Designing a nanobody against the ribonuclease P protein component

The target is the ribonuclease P protein component from a Chloroflexota bacterium.

Target sequence: MERRFRLTSSIEIQRVRRSGKSFAHPLLVLILQAGNDPISRFAVTAGTSIGNAVQRNRAKRLLRAALREVIADFPPGYNGILIARKPLVDANFSQTSAALKSLLNQAGIASSNNNG

Starting nanobody (numbered sequentially, not by an antibody scheme): QVQLVESGGGLVQAGGSLRLSCAASGRTSSISAMGWFRQAPGKEREIVGAIEWSDGIIYYADSVRGRVTISRDYAQNTVYLQMNSLKPEDTAVYYCAALVTPPGSTDPYLNEELYWGQGTQVTVSS

Backbone model:
């Protein structure tokens, strides 16, 4: 993921965790908060319950890949965090992408023009 | 901390159905998700599906797509797995699992702990 879309400030990450709105799916959690920068930025993380280093790194790669599909057209001004959950270790990219899009839809950010 | 007890396993003929239950006890207010895994002889344990405890969003693995339903009794801290159209390849030990928020956590989803039940055998004969 391009550097300009990365959320790297520990202070900003903690603010999102504390004050952001969480949207949970069994594979992942999305936390969103309005930020002060017009560029939307994301952090991706995996906690200790995910598994070993290989499993955690794969989970992070899945999340980053899913994020790449939506980041260029993402609405401006958000800070977000994607958190991998244990079931993601066994998921594929298609399932991860669908989960993220579902959470974005719940957050009111879906790019779908007619979901009927 | 959290104890998980599965029930409902057994022997069933191909094409049949079984319903598994998993009751959680202990620090159940800290449960953030529950789900089902299975392990067939000679295979690695694989996820069957999981449910987000607060809002009920469900994930199903592709291998069981269309043949299983996960549901919950939120008040009883119980998760169910309804399995239909069972095939011999569904033969496995089925394990309940729970994701649990550690006490005092300020980042509940980041440091979830994983708990396992003892497992219940499902055998599907042809």
């Amino acid at each position: 993921m391009e550097r300009r879309f990365r959320l790297t400030s520990s202070i900003e990450i903690q603010r999102v965790r504390r004050s952001g709105k969480s949207f949970a799916h069994p594979l992942l959690v999305l936390i969103l908060q309005a930020g002060n920068d017009p560029i939307s930025r994301f952090a991706v993380t995996a906690g200790t319950s995910i598994g070993n280093a290989v499993q955690r790194n794969r989970a992070k790669r899945l999340l980053r890949a899913a994020l790449r599909e939506v980041i260029a057209d993402f609405p401006p001004g958000y800070n977000g965090i994607l958190i991998a959950r244990k079931p993601l270790v066994d998921a594929n990219f298609s399932q991860t992408s669908a989960a993220l899009k579902s959470l974005l839809n719940q957050a009111g950010i879906a790019s779908s023009n007619n979901n009927g | 901390q959290v104890q998980l007890v599965e029930s409902g396993g057994g022997l069933v003929q191909a094409g049949g159905s079984l319903r598994l239950s998993c009751a959680a006890s202990g620090r159940t207010s800290s449960i953030s998700a529950m789900g089902w895994f299975r392990q067939a002889p000679g295979k690695e344990r694989e996820i069957v599906g999981a449910i987000e405890w607060s809002d009920g969003i469900i994930y199903y693995a592709d291998s069981v797509r269309g043949r299983v339903t996960i549901s919950r009794d939120y008040a009883q801290n119980t998760v169910y797995l309804q399995m239909n159209s069972l095939k011999p390849e569904d033969t496995a030990v089925y394990y309940c699992a729970a994701l649990v928020t550690p006490p005092g956590s300020t980042d509940p989803y980041l440091n979830e702990e994983l708990y396992w039940g003892q497992g219940t055998q499902v055998t599907v004969s042809s």

Every structure here is a computed model of target and binder, and every binding outcome is a prediction, not a measurement.

1. The first step makes four changes to the nanobody: S32N, I57S, I58L and L114W. In CDR2, I57 rests on target H25 and P26, while I58 has no stable contact. S32 in CDR1 grazes target R85, and L114 in CDR3 lies against target K86. The variant is predicted to bind far better and becomes the reference. W114 covers target K86 and P87, and the L58 backbone hydrogen-bonds to target H25, while N32 and S57 touch only lightly. The broad tryptophan ring and new backbone bond may both help, though no change is tested alone.

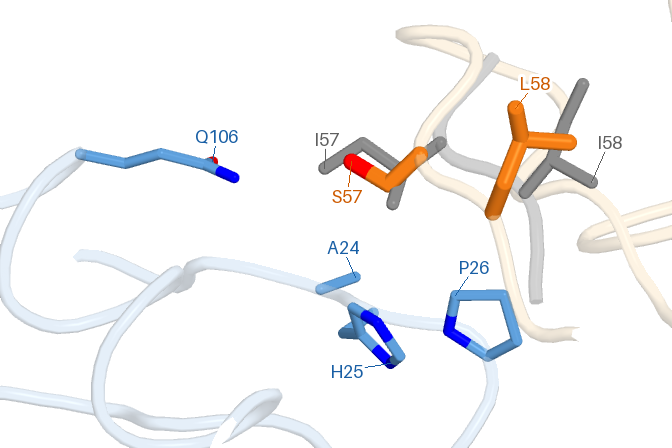
I57S and I58L beside target A24, H25, P26 and Q106, with old side chains in gray, new ones in orange and target residues in blue. Dashes in these pictures mark polar contacts in a single prediction; the text counts only contacts that most of the models share.

2. Next come A33I, V100A and N111D. A33 brushes target R85, V100 has no lasting contact, and N111 skims target T48 and S49. By the model, this design is less likely to bind, so the reference stays. I33 presses on target P26 and R85, but binder A50 loses its contact with that proline, suggesting that the larger residue displaces existing packing. D111 only grazes target S49.

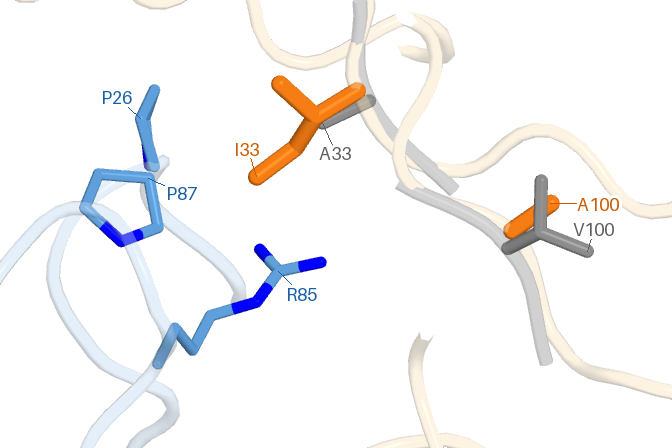
A33I and V100A with target P26, R85 and P87.

3. This step combines D55S, T101P and P102R. D55 lightly touches target A24 and Q106, and neither CDR3 residue has a steady partner. Predicted binding is better, and the changes are carried into a new reference. R102 lies against target S49, binder L110 and N111 settle on target G47, and N111 hydrogen-bonds to the backbone of target T48. P101 makes no stable contact, but moving the proline may shape the loop to fit this patch.

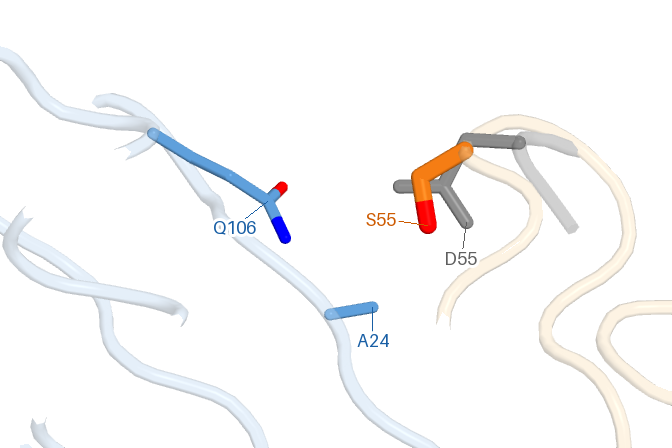
D55S with target A24 and Q106.

4. N32K, A50R, S57K and Y109W are tried together. N32 grazes target R85, A50 sits on target P26, and S57 now meets target H25 and hydrogen-bonds to Q106. Binder Y109 covers target A24, V29 and R85. The model makes binding far less likely and finds no reliable placement for the nanobody. Three added positive charges may suit this basic surface poorly, and the larger side chains may crowd it.

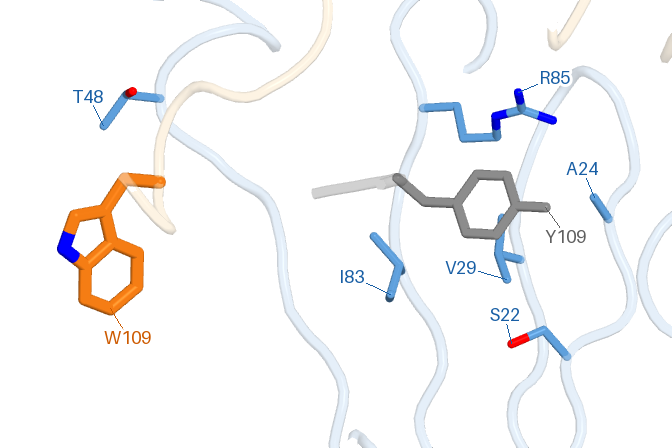
Y109W, overlaid on the reference pose, with target A24, V29, I83 and R85.

5. The changes are Y59F, D107Y and Y109R. Y59 lies against target P26, L27 and Q95, D107 forms a salt bridge with target R17, and Y109 covers target A24, V29 and R85. This combination is predicted to bind far worse. F59 keeps its packing, and Y107 still touches target R17 but cannot pair with its charge. R109 brings a positive charge close to target R85, so lost attraction and added repulsion are plausible causes.

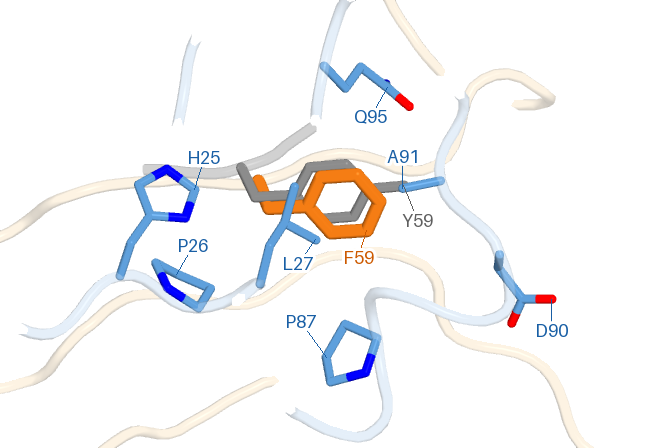
Y59F among target P26, L27, P87, A91 and Q95.

6. S57T, L58R, L99M and R102E follow. S57 contacts target H25 and Q106, the L58 backbone bonds to target H25, L99 skims target R85 and K86, and R102 rests on target S49. The model rates the variant less likely to bind. T57 preserves the serine's contacts and M99 reaches target P87, but R58 loses the backbone bond and E102 has no steady partner. Binder N111 also loses contacts with target G47 and T48, so both loops may be less well seated.

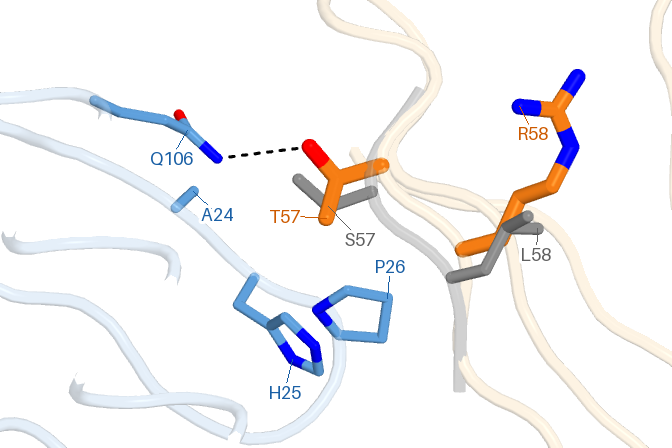
S57T and L58R near target A24, H25, P26 and Q106.

7. This step introduces S55L, L58Q and L110F. S55 brushes target A24, L58 has its backbone bond to target H25, and L110 sits on target G47. Binding is predicted to be far worse. Q58 keeps the bond and F110 reaches target T45 as well as G47, yet binder N111 loses its packing on target G47 and its hydrogen bonds to T48. The phenyl ring may gain contact by pushing its neighbor out of place.

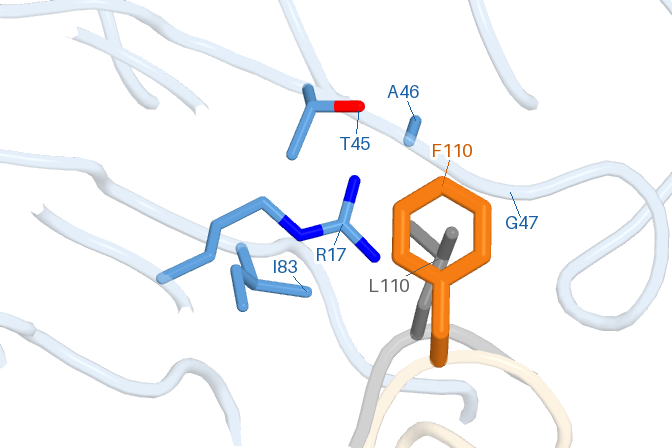
L110F with target T45, A46 and G47.

8. Now the changes are S57A, Y59K and D107K. S57 hydrogen-bonds to target Q106, Y59 lies across target P26, L27 and Q95, and D107 pairs with target R17. By the model, the result is far less likely to bind, and no dependable complex emerges. Losing a hydroxyl and an aromatic ring could contribute, as could placing a lysine opposite the target's arginine.

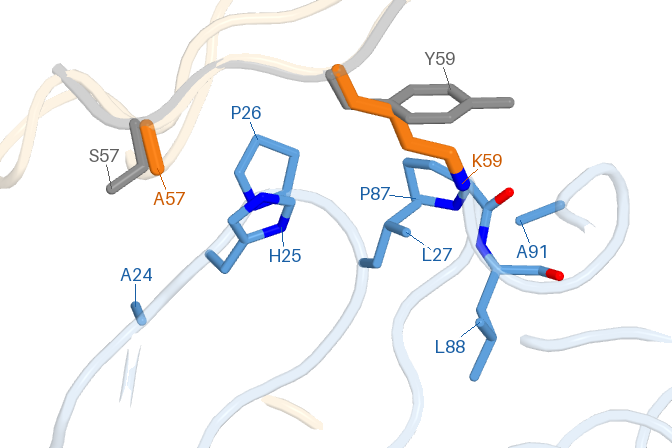
Y59K and S57A, overlaid on the reference pose, with target H25, P26 and L27.

9. I51L, R102K and E112G are made together. I51 grazes target P26 and R102 meets target S49. E112 bonds through its backbone to target S49 and forms a salt bridge with target R85. The prediction is for far worse binding, with a pose too uncertain to read. Two changes are conservative, which casts suspicion on E112G: glycine removes the charge and can loosen the loop.

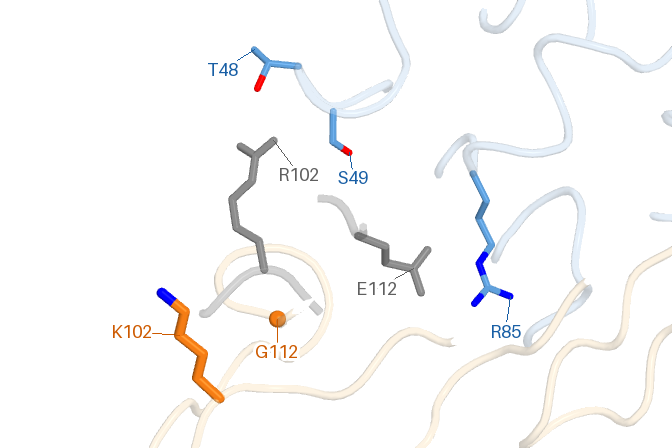
E112G and R102K, overlaid on the reference pose, with target T48, S49 and R85.

10. Next are L58F, L99P and R102N. The L58 backbone bonds to target H25, L99 lightly touches target R85 and K86, and R102 leans on target S49. This variant is far less likely to bind, by the model. F58 switches to target Q106, and binder Y59 comes off target P26. N102 finds no stable partner, and binder N111 loses contacts with target G47 and T48. Both loops appear disturbed, CDR3 perhaps by the proline's restricted backbone.

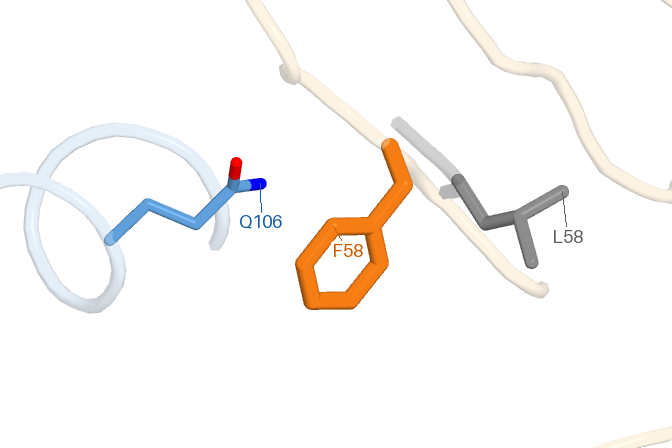
L58F and target Q106, with the reference binder overlaid on the variant's pose.

11. This step tries E52A, L99F, D107Q and N111H. E52 rests on target A24 and P26 and pairs with R85, while binder D107 pairs with target R17. L99 skims target R85 and K86, and N111 hydrogen-bonds to target T48 and S49. Predicted binding is far worse, and the model cannot place the nanobody with confidence. A likely reason is the removal of two salt-bridging acids, and histidine may also fail to reproduce the asparagine's bonds.

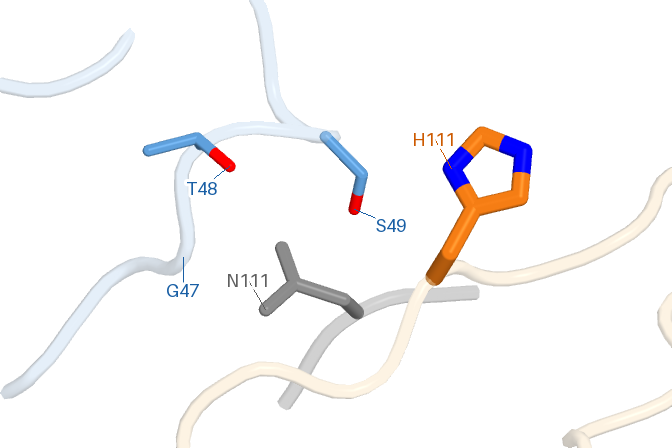
N111H, overlaid on the reference pose, with target G47, T48 and S49.

12. The set here is E52S, L58V and L99Y. E52 pairs with target R85, which L99 also grazes, and the L58 backbone bonds to target H25. The model finds binding far less likely and offers no trustworthy contacts. Taking an acid away from target R85 while adding a bulky ring nearby could explain this.

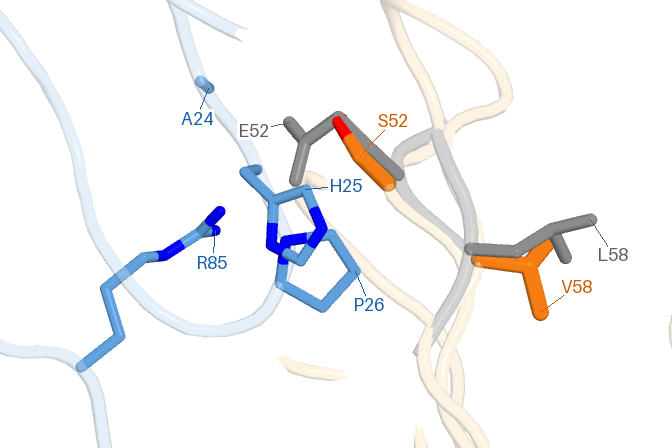
E52S and L58V, overlaid on the reference pose, with target A24, H25, P26 and R85.

13. I51V, D107N and E112K come next. I51 just reaches target P26, while D107 and E112 form salt bridges with target R17 and R85, respectively. The design is predicted to bind far worse, with no well-defined pose. Charge is the probable cause, since one acid is neutralized and the other becomes a base that could repel its former partner.

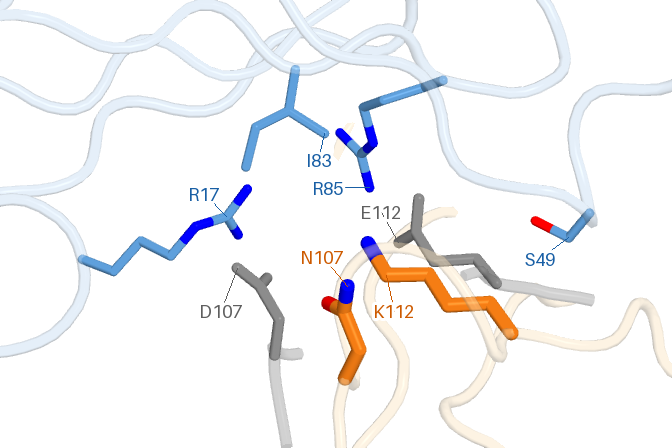
E112K and D107N, overlaid on the reference pose, with target R17, S49 and R85.

14. This step makes A33P, S55T and Y59S. A33 brushes target R85, S55 brushes target A24, and Y59 covers target P26, L27 and Q95. Binding becomes far less likely, by the model, and the arrangement of the complex is uncertain. Serine probably cannot fill the space left by tyrosine, and proline may distort the end of CDR1.

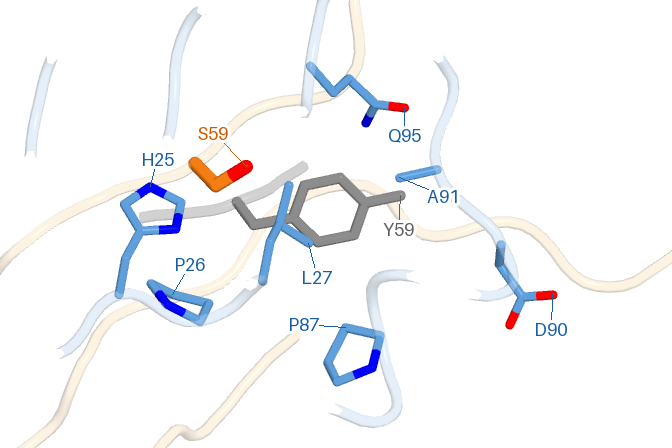
Y59S with target P26, L27 and Q95.

15. L99Y, R102W and N111K all fall in CDR3. L99 skims target R85 and K86, R102 rests on target S49, and N111 fits against target G47, T48 and S49. The model predicts far worse binding and yields no reliable pose. Lysine cannot both donate and accept side-chain hydrogen bonds as asparagine does, and the two large rings may be hard to accommodate.

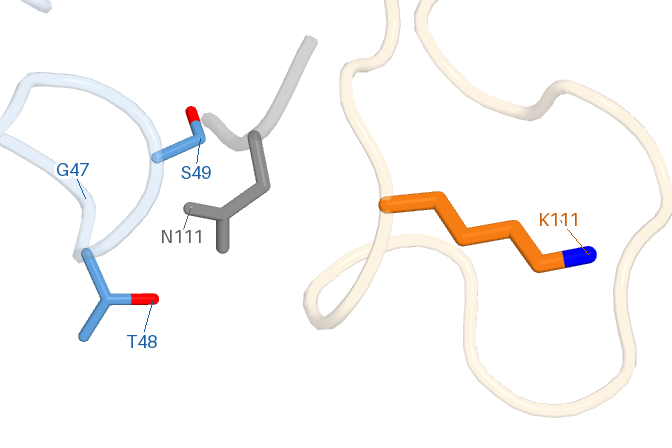
N111K, overlaid on the reference pose, with target G47, T48 and S49.

16. D107W, L110Y, E112Y and W114I also alter CDR3. The two acids pair with target R17 and R85, L110 sits on target G47, and W114 covers target K86 and P87. By the model, this variant is far less likely to bind, and its contacts cannot be assigned. The new aromatic rings probably cannot make up for two salt bridges and the tryptophan's packing.

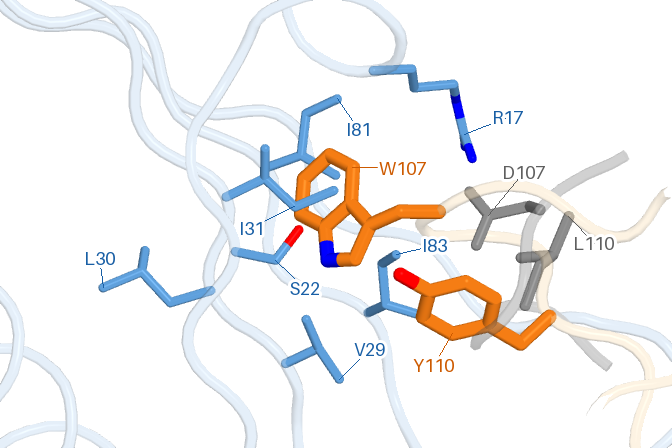
L110Y and D107W, overlaid on the reference pose, with target R17, S22, V29 and I83.

17. The changes are E52S, L58S and D107N. E52 and D107 pair with target R85 and R17, and the L58 backbone bonds to target H25. Predicted binding is far worse. S52 hydrogen-bonds to the backbone of target A24, and N107 to target S22 and the backbone of R17, but these neutral bonds seem poor substitutes for salt bridges. S58 also loses its backbone bond, and binder L110 and N111 leave target G47.

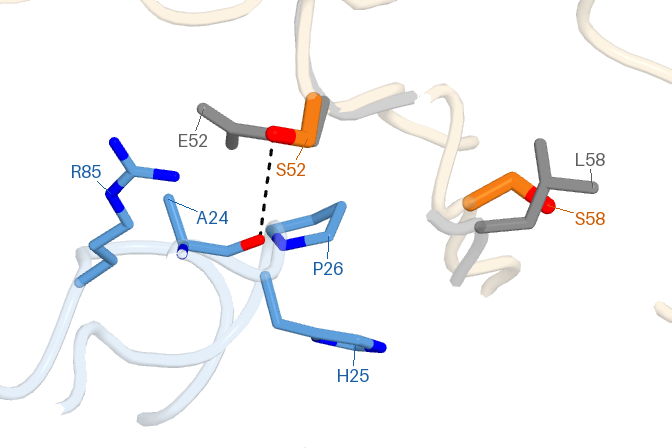
E52S and L58S with target A24, H25, P26 and R85.

18. This step combines A50F, Y59D and L99W. A50 and Y59 both rest on target P26, and L99 grazes target R85 and K86. The variant is predicted to bind far worse. The pose shifts: F50 and W99 both press on target P26, and D59 trades the tyrosine's packing for a hydrogen bond to target S102. Binder I47, E52 and L58 each lose a contact, suggesting that the added bulk pries the nanobody from its seat.

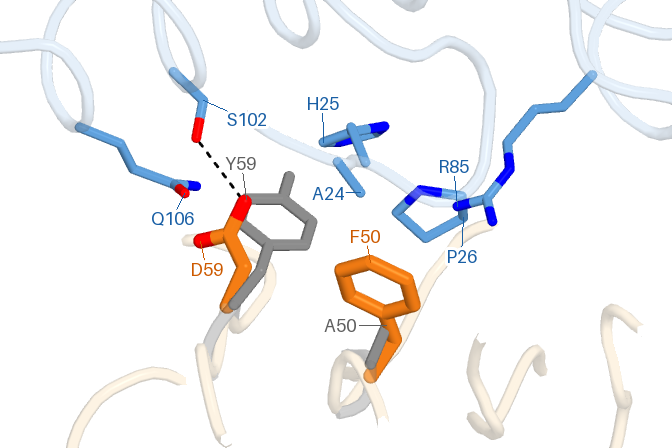
Y59D and A50F near target H25, P26 and S102, with the reference binder overlaid on the variant's pose.

The best design overall is the reference from step 3. It carries S32N, D55S, I57S, I58L, T101P, P102R and L114W, and is predicted to bind far better than the start, with a confidently modeled interface.

Final sequence: QVQLVESGGGLVQAGGSLRLSCAASGRTSSINAMGWFRQAPGKEREIVGAIEWSSGSLYYADSVRGRVTISRDYAQNTVYLQMNSLKPEDTAVYYCAALVPRPGSTDPYLNEEWYWGQGTQVTVSS

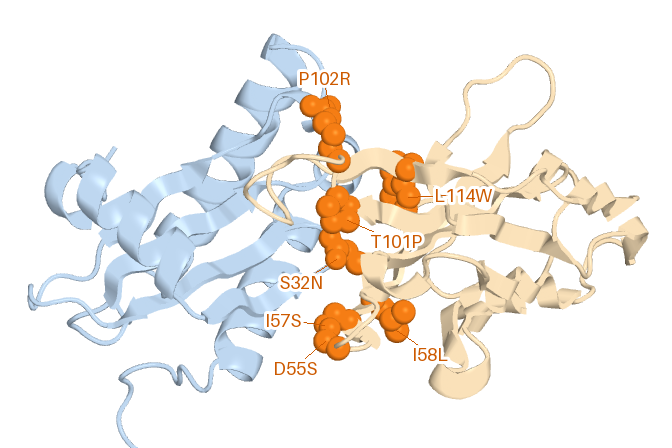
The whole final complex, with the target in pale blue, the binder in pale orange and side chains that differ from the start as orange spheres.

Against this target, the predictions favor acids placed opposite its basic residues: binder E52 and E112 at target R85, D107 at target R17, and E113 at target K86. Every variant replacing E52, D107 or E112 is predicted to bind far worse, though changes always come in groups, so individual roles remain inferences.

Around these charges, the predictions favor close packing. Binder Y59 covers target P26 and L27 beside a small A50, Y109 covers target A24, V29 and R85, and W114 and the framework's I47 meet target P87. Hydrogen bonds complete this side, from binder S57 to target Q106, the L58 backbone to target H25, and D62 to target N92 and Q95. At target G47 to S49, the favored CDR3 has leucine at 110, a hydrogen-bonding asparagine at 111 and arginine at 102.

The predictions disfavor removing the paired acids, putting positive charge opposite the target's arginines, losing the ring at binder position 59, and adding bulk at positions 50, 99 or 110. In these models, a new contact is a poor trade when it unseats its neighbors.